# Substitutions in a nanobody designed against an MmyB-like ligand-binding domain

The target, the ligand-binding domain-containing protein of an MmyB-like transcription regulator from Microbacteriaceae (possibly one domain of it): MHDDEHRRDQRADLREMLDSWEGIPAFLRDKHLDIVAANGLARALSPAFNEGVNLARFAFIDAAVDRDDPNYPRAAGHVAAMLRESLDLHHEDDPFRDIVGELSAKSRDFATAWAEERPADNSGSVPFVTPVGRMQLNFQQLIVPGGSGDVLMVFRPADHSAQVALTRLAEVAAGASEA

The starting nanobody (VHH), of 126 residues: QVQLQESGGGLVMTGGSLRLSCAVSGRTSRLLEMAWFRQAPGKEREFVSGMHVFKDKTYSADSVKDRFTISRDKTKNTVYLQMNSLKPEDTAVYYCAAFKGADPDGNYPPSDVDYWGQGTQVTVSS

Computed backbone of the complex, before any changes:
């Protein structure tokens, strides 16, 4: 009872923090990889980061993902590793069983990435295709204290070209909201 | 790593029943599928029955599907093969097998097995 209220308060505070960041795409995901909060720039970066989306389901079974992209295996590998690390750290519950069971049954890519047993990296580099073009971003995972399993994902441009593109994306996203 | 130890084999009369056990130890959270294989003298190792660790879904070879049932007790980290209505052609060494991956089509080729047990002999007499 008090733990749920504390978690809701913590998430509300983090949402305000994320919304105050104008140049830094960021989102909060839970232990099952559901997106629980995302700032405007994160939502502009990818439909994977909209609230309510599950990152693992998006990566492995969503029709919008181009799985023939040469960069897909690395990105998918990061997502599988995040899910596996979370399962190792937290009690197996029905949502974990549902997610892993569904993905291993529906996606050969998931079964392959899972069997490779890549360690989860707290940081890495991922390409994005956006309305303003491709950009390479470095991500950082930041563990939210308190044992909830919530993780803050933060992205930074990997190079100058990505910095320019990210600035343009932010301008486009801000202009769209004013229309 | 993962270690698998079979038990429960032995001599049984035609029509009898036997339950094989496979004790699973080590880093078992990484496994997606478990299976039983068997190898009769002079033959290749063949699939008997398999299951997904995270779903209530099992598969069996046609020759055993009405007679053999795979199951798992996750509190004991043990996989079972219940064998009923045994026939002399069921005589074989039975192997527990574990997979880090999964095949959405339900195929269980021996070459994809990541961990094998040592095997347990089942002999069905006339």
């Amino acid at each position: 009872m008090h733990d749920d209220e504390h978690r809701r308060d913590q998430r509300a505070d983090l949402r305000e923090m994320l919304d105050s960041w104008e140049g830094i795409p960021a989102f909060l995901r839970d232990k099952h990889l559901d997106i629980v909060a995302a700032n405007g720039l994160a939502r502009a970066l990818s439909p994977a980061f909209n609230e309510g989306v599950n990152l693992a389901r998006f990566a492995f079974i969503d029709a919008a993902v181009d799985r023939d992209d040469p960069n897909y295996p690395r990105a998918a590998g990061h997502v599988a590793a995040m899910l596996r690390e979370s399962l190792d750290l937290h009690h197996e519950d029905d949502p974990f069983r549902d997610i892993v069971g569904e993905l291993s049954a529906k996606s050969r890519d998931f079964a392959t990435a899972w069997a490779e047993e890549r360690p989860a990296d707290n940081s890495g580099s991922v390409p994005f295709v956006t309305p303003v073009g491709r950009m390479q971003l470095n991500f950082q995972q930041l563990i939210v204290p308190g044992g909830s399993g919530d993780v803050l994902m933060v992205f930074r441009p990997a190079d100058h070209s990505a910095q320019v593109a990210l600035t343009r994306l932010a301008e486009v996203a801000a202009g769209a909201s004013e229309a | 790593q993962v270690q698998l130890q079979e038990s429960g084999g032995g001599l049984v009369m035609t029509g009898g029943s036997l339950r094989l056990s496979c004790a699973v130890s080590g880093r078992t959270s990484r496994l997606l599928e478990m299976a039983w294989f068997r190898q009769a003298p002079g033959k290749e190792r063949e699939f008997v029955s398999g299951m997904h660790v995270f779903k209530d879904k099992t598969y069996s070879a046609d020759s055993v599907k009405d007679r053999f049932t795979i199951s798992r007790d996750k509190t004991k980290n043990t996989v079972y093969l219940q064998m009923n209505s045994l026939k002399p052609e069921d005589t074989a060494v039975y192997y527990c097998a574990a997979f880090k991956g999964a095949d959405p089509d339900g195929n269980y080729p021996p070459s994809d097995v990541d961990y094998w047990g040592q095997g347990t002999q089942v002999t069905v007499s006339s």

The site is mostly helical. The target presents hydrophobic L87, V100 and W114, a run of small residues (G101, S104, A105, A111, A115), and charged R84, D88, E92, R97, R108 and E117. All three binder CDRs reach this surface. Numbering is sequential along each chain and follows no antibody scheme.

Nothing here is measured in a laboratory: the structures are predicted, and each effect is judged from the prediction model's score for the interface.

## Round 1: L32->Y/V53->L/F54->L

These substitutions are expected to hurt, and the starting design remains the current lead. In that design, binder L32 (CDR1) rests on target W114, V53 (CDR2) grazes target R97, and F54 lies against target L87, E92, R97 and V100. The variant has no reliable pose. Enlarging one hydrophobic contact while shrinking another may spoil the fit.

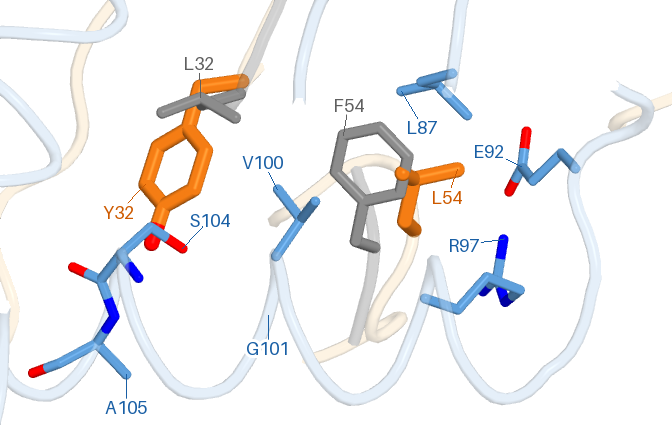
F54->L and L32->Y laid onto the earlier pose near target L87, R97 and V100, with old side chains gray, new ones orange and target residues blue. In every panel, a dashed line is a polar contact in that particular model; the text follows the consensus of the predictions, so the two can differ.

## Round 2: S29->D/L32->V/P104->L

This variant underperforms in silico and is dropped. Binder S29 originally hydrogen-bonds to target D88, and P104 in CDR3 sits against target A105 and R108. The new complex cannot be placed with confidence. Aspartate could repel D88, and valine may be too short to cover target W114.

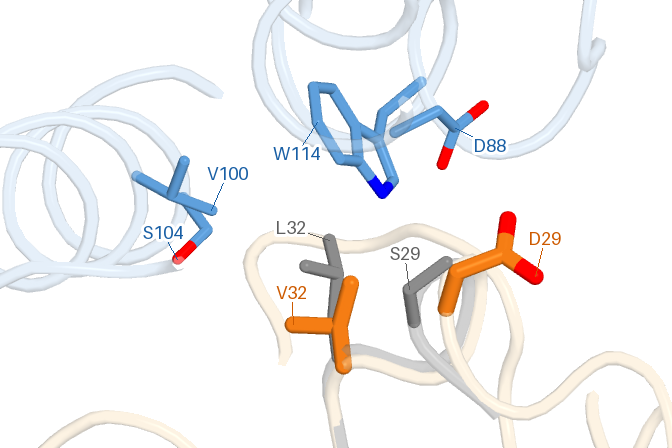
S29->D and L32->V laid onto the earlier pose, with target D88 and W114.

## Round 3: L32->I/F54->Y/A102->S

The combination is predicted to bind worse and is not kept. It shifts the branch point of the leucine on target W114, adds a hydroxyl to the ring on target L87 and V100, and makes binder A102, at the edge of target S104 and A111, polar. Conservative as these changes are, no dependable pose emerges.

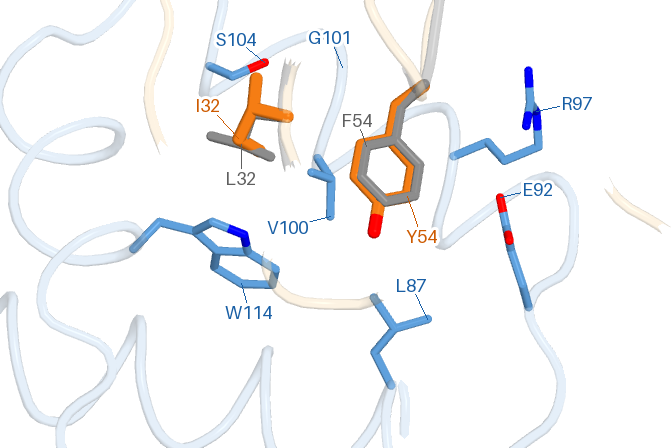
F54->Y and L32->I with target L87, V100 and W114.

## Round 4: R27->K/S29->A/L32->W

This set is inferior by the score, so the starting design stands. Binder R27 and S29 both engage target D88, through a salt bridge and a hydrogen bond. Lysine keeps the charge, but alanine lacks the hydroxyl, and tryptophan may be too bulky beside target W114. The pose is too uncertain to distinguish these explanations.

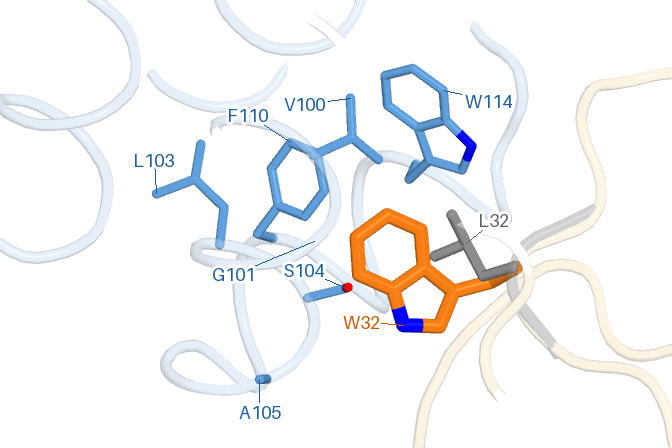
L32->W laid onto the earlier pose, near target S104, F110 and W114.

## Round 5: K55->R/P104->K

The pair is predicted to stabilize the complex and becomes the current lead. Binder K55 touches target G101, and arginine extends that contact to A105. Binder K104 gives up proline's packing on target A105 and R108 and finds no lasting partner. The gain could come from the broader CDR2 contact or from a CDR3 freed of proline's constraint.

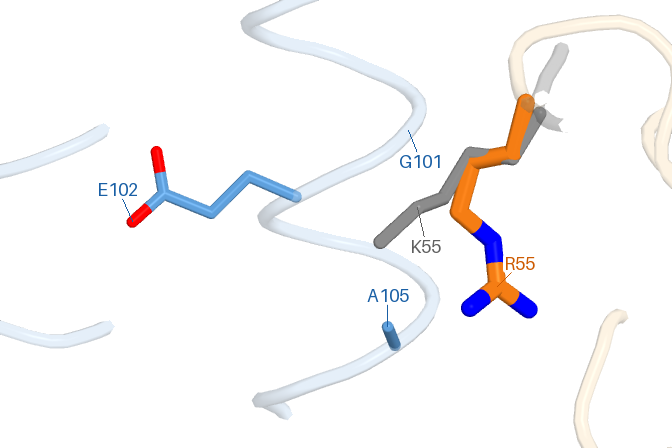
K55->R with target G101, E102 and A105.

## Round 6: L31->F/A102->Q/K104->W

This variant outperforms the current lead in silico by a wide margin, and all three substitutions carry forward. Where binder A102 only brushes target S104, glutamine packs against it and hydrogen-bonds to its backbone. Binder W104 covers target A105, S107 and R108, which lysine does not. Binder position 31 stays off the target.

Binder L32 also gains target S104 and A111. Binder R27 trades target D88 for the backbone of H90, and S29 loses its bonds to target D88 and W114. Closer packing around target S104 plausibly outweighs these losses.

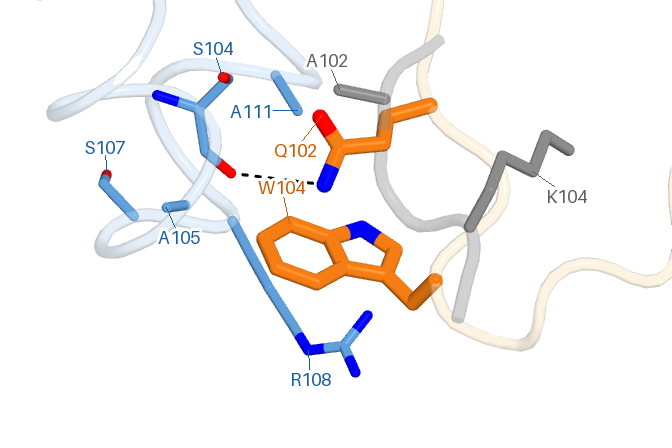
K104->W and A102->Q with target S104, A105, S107 and R108.

## Round 7: T28->I/R55->Q/W104->R

These changes are predicted to destabilize the complex and are discarded. Binder Q55 bonds to the backbone of target G101 but loses A105. Binder R104 keeps none of tryptophan's contacts, perhaps because it shares the charge of target R108. Position 28 makes no stable contact in either form, so reduced coverage around target A105 is a reasonable explanation.

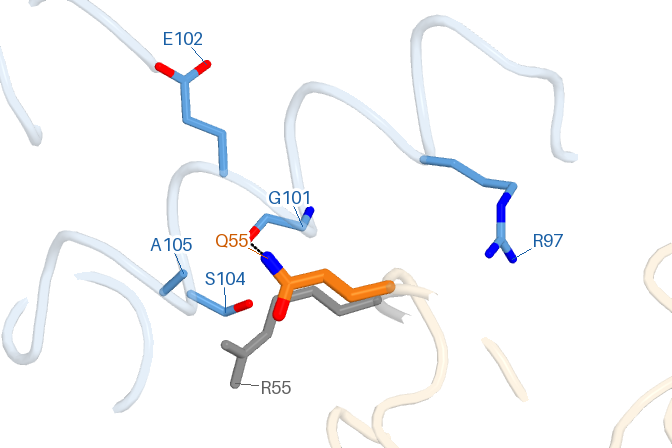
R55->Q with target G101, S104 and A105.

## Round 8: F54->W/R55->G/G101->V

The variant is predicted to bind much worse, leaving the current lead unchanged. It enlarges the binder ring on target L87, R97 and V100, removes the side chain on target G101 and A105, and puts a branched residue in CDR3 beside target A111 and A115. Any of these could explain the lack of a trustworthy pose.

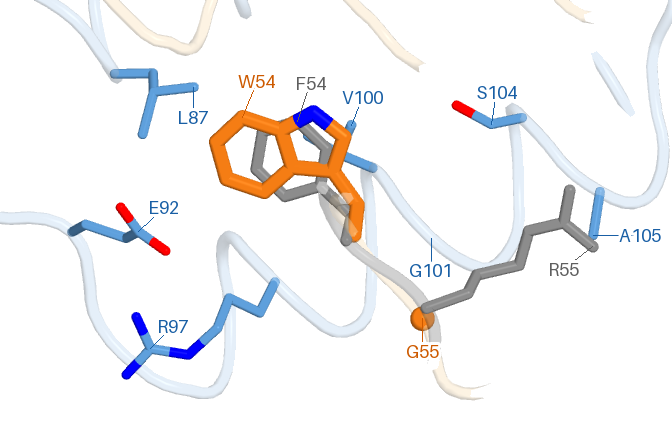
F54->W and R55->G with target L87, R97, V100 and G101.

## Round 9: E33->Q/R55->E/Y108->F

This combination is superior by the score and becomes the current lead. Despite the charge reversal, binder E55 packs on target G101 and A105 as arginine does, suggesting that a positive charge is unnecessary there. Binder positions 33 and 108 remain out of contact. Binder R30 gains a salt bridge to target D88, while hydrogen bonds from binder R27, H52 and V53 disappear. The contacts offer no single cause for the gain.

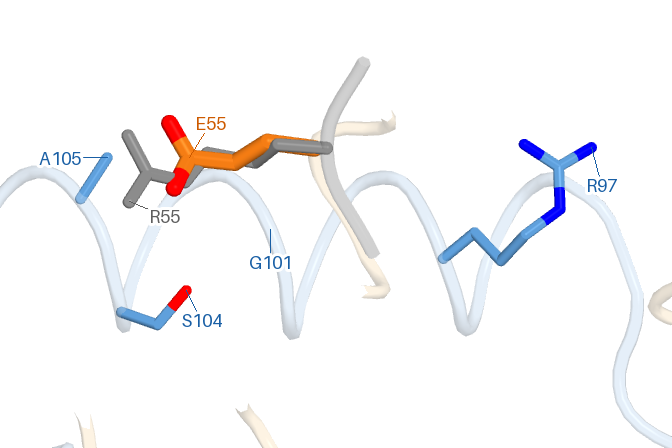
R55->E with target R97, G101 and A105.

## Round 10: T28->I/H52->R

The pair is about neutral in silico and is not adopted. Neither binder position holds a steady contact before or after, which fits the result. Elsewhere, binder R30 loses its salt bridge to target D88, and W104 gains target S107 while losing A111 and its bond to S104, with no evident net effect.

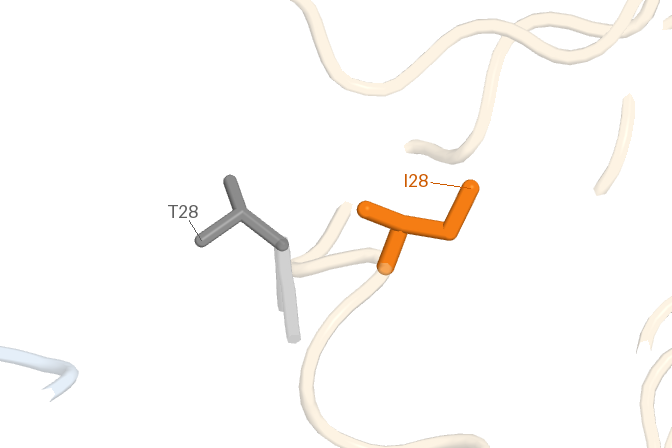
T28->I, with the old binder laid onto the new pose and no target residue close enough to draw.

## Round 11: F54->P/D56->N/G101->Y

These substitutions are expected to hurt severely and are rejected. Proline removes the binder ring from target L87, R97 and V100 and constrains CDR2. Tyrosine adds bulk where binder G101 skims target A111 and A115, whereas binder D56 has no stable contact to lose. With the pose unresolved, the first two are the likelier causes.

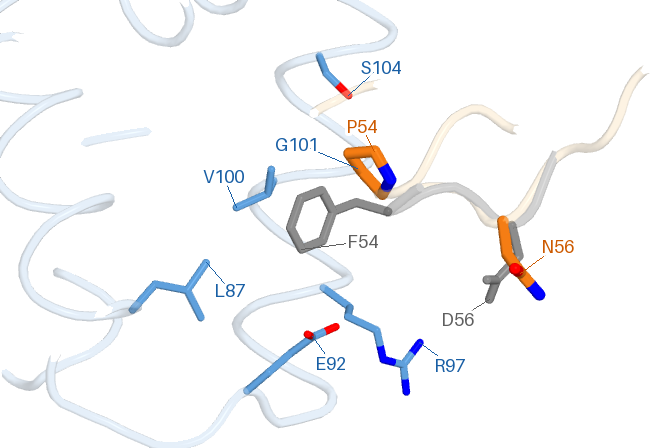
F54->P and D56->N laid onto the earlier pose, with target L87, R97 and V100.

## Round 12: S29->I/R30->E/E55->F

The variant is far inferior by the score and is set aside. In the current lead, binder S29 touches target L87, E55 lies on target G101 and A105, and R30 pairs with target D88 while its backbone bonds to W114. No credible pose survives. Glutamate at 30 would turn attraction to D88 into repulsion, though the two larger hydrophobic residues may contribute.

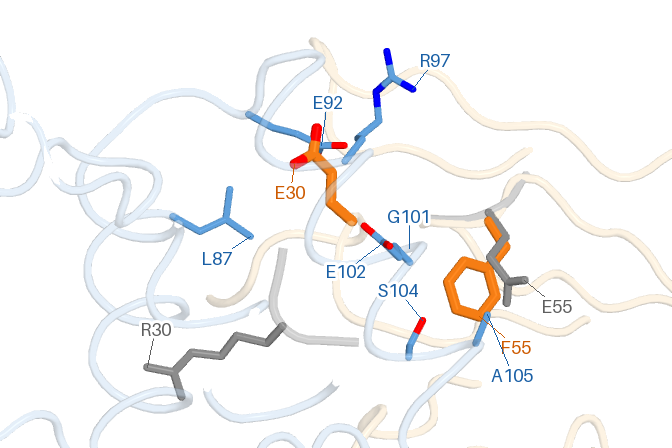
R30->E and E55->F laid onto the earlier pose, with target L87, E92, G101 and A105.

## Round 13: T28->Y/L32->I

This pair underperforms heavily in silico and is not retained. Binder Y28 reaches target R84 and E117, bonding to the E117 backbone, where threonine has no steady contact. Binder I32 keeps target S104 and W114 but exchanges A111 for F110. The pose shifts, and binder Q102 loses target S104 while E55 loses A105. The added contacts apparently fail to compensate for disturbing the fit along that helix.

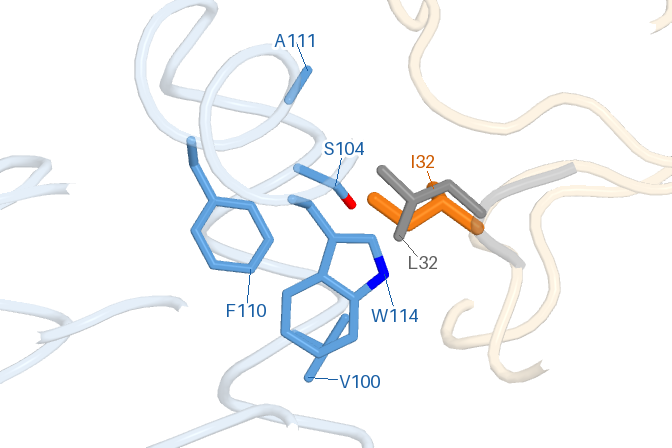
L32->I with target S104, F110, A111 and W114.

## Round 14: S29->D/F54->L/K100->V

The set is predicted to destabilize the complex sharply, and the current lead stays. It puts a charge at binder position 29 beside target L87, shrinks the side chain on target L87, R97 and V100, and removes binder K100, which packs on target A115 and forms a salt bridge with E117. The prediction settles on no firm pose, so the costs cannot be separated.

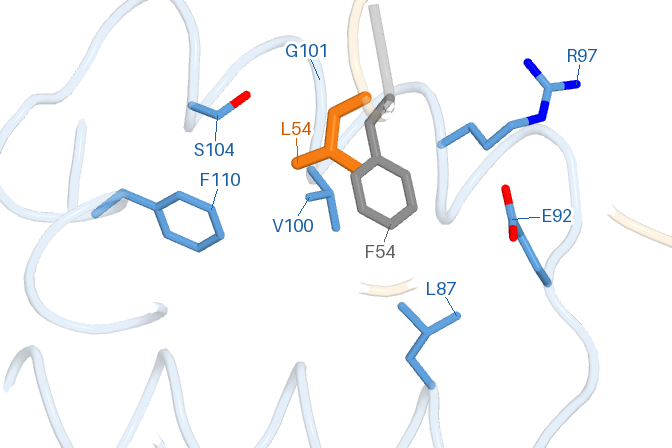
F54->L laid onto the earlier pose, with target L87, R97 and V100.

## Round 15: D103->N/W104->Q

These substitutions are expected to help, and the variant becomes the current lead. Binder Q104 preserves tryptophan's hydrogen bond to the target S104 backbone and its packing on A105, but releases R108 and A111. Binder position 103 loses a charge and has no steady partner either way. A slimmer polar residue may suit this spot, although the contacts alone do not explain the improvement.

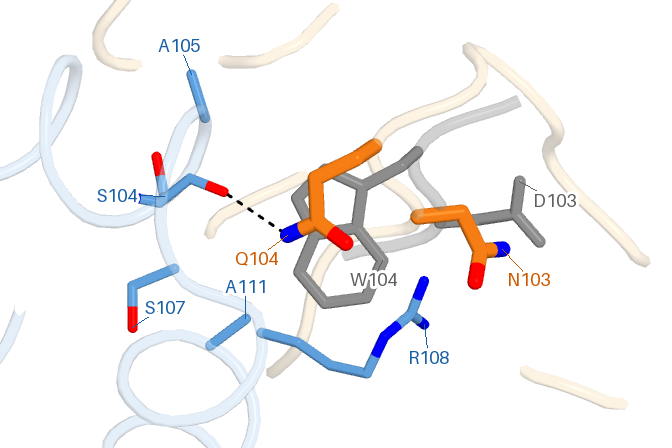
W104->Q and D103->N with target S104, A105 and R108.

## Round 16: Q104->W/P109->R

The variant is predicted to bind worse and is dropped. The restored binder tryptophan spreads across target S104 through R108 but lacks glutamine's backbone hydrogen bond. Binder R109, like the proline, stays off the target, and R30 gains a salt bridge to target E92. The missing hydrogen bond may matter, or losing proline may loosen CDR3.

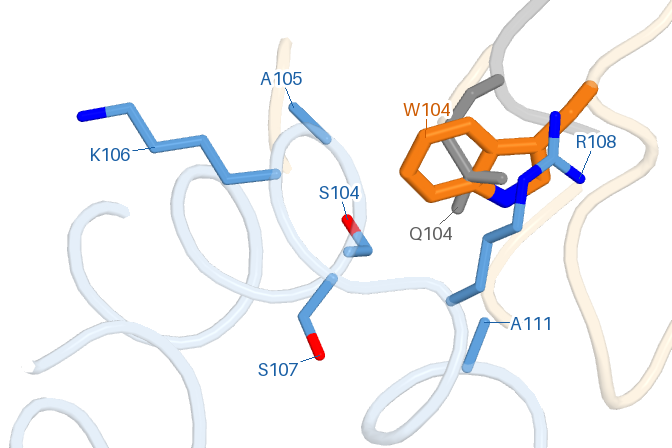
Q104->W with target S104, A105, K106, S107 and R108.

## Round 17: T28->I/S29->T/H52->R

The score is essentially unchanged, so the current lead is kept. Binder S29 now hydrogen-bonds to target E117; threonine instead packs on target L87 and bonds through its backbone to W114. Binder I28 loses a faint contact with target D88, R52 grazes target A105, and R30 switches its salt bridge from target D88 to E117. These exchanges seem to balance.

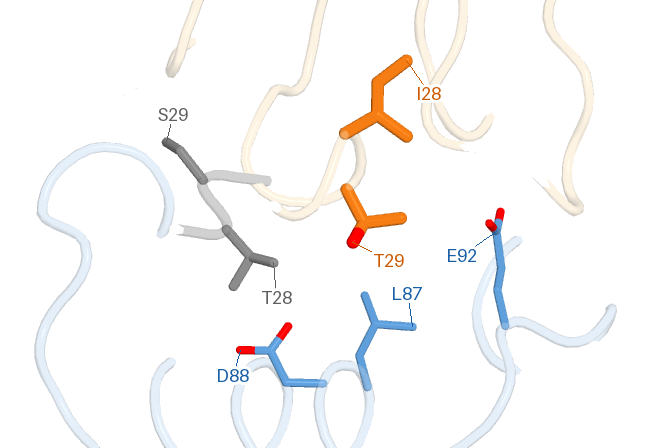
S29->T and T28->I near target L87, D88 and E92, with the old binder laid onto the new pose.

## Round 18: S29->N/D56->E/G101->R

This combination underperforms in silico and is not carried forward. Binder N29 touches target L87 but loses serine's bond to target E117. Binder E56 comes only marginally into contact with target R97, and R101 skims target A111 and A115 just as glycine does. The lost bond, or strain from replacing a loop glycine, could account for the decline.

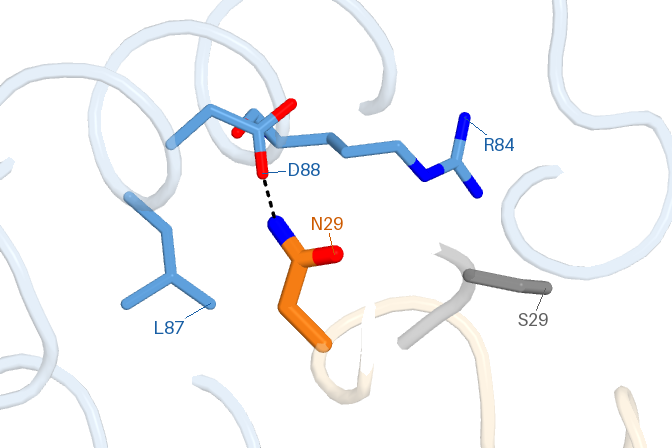
S29->N near target R84, L87 and D88, with the old binder laid onto the new pose.

## The final design

The best design comes from round 15: QVQLQESGGGLVMTGGSLRLSCAVSGRTSRFLQMAWFRQAPGKEREFVSGMHVFEDKTYSADSVKDRFTISRDKTKNTVYLQMNSLKPEDTAVYYCAAFKGQNQDGNFPPSDVDYWGQGTQVTVSS

It carries L31->F/E33->Q/K55->E/A102->Q/D103->N/P104->Q/Y108->F, has a confidently modelled interface, and is predicted to bind far better than the starting nanobody.

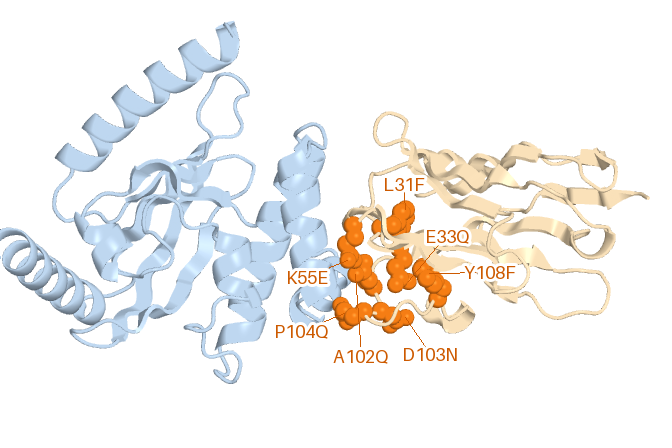
The whole final complex, with the target pale blue, the binder pale orange and side chains that differ from the start as orange spheres.

## What the target favors

Every round combines substitutions, so preferences at individual positions are inferences.

The predictions favor two hydrophobic anchors: binder F54 on target L87, R97 and V100, and binder L32 on target S104, A111 and W114. Every variant replacing either fares worse, even with similar side chains.

Along the target's run of small residues, they favor long polar side chains that both pack and reach the backbone. Binder Q102 and Q104 each hydrogen-bond to target S104, and E55 lies over target G101. Positions 55 and 104 each accept several residue types in improved designs.

At the acidic edges, the favored arrangement pairs binder R30 with target D88 and binder K100 with target E117, with a small hydroxyl residue, serine or threonine, at binder position 29. Framework R72 adds a salt bridge to target E92.

The predictions argue against acidic residues at binder positions 29 and 30, against replacing the CDR3 glycine at 101, and against adding contacts at the expense of the hydrogen bonds to the target S104 backbone.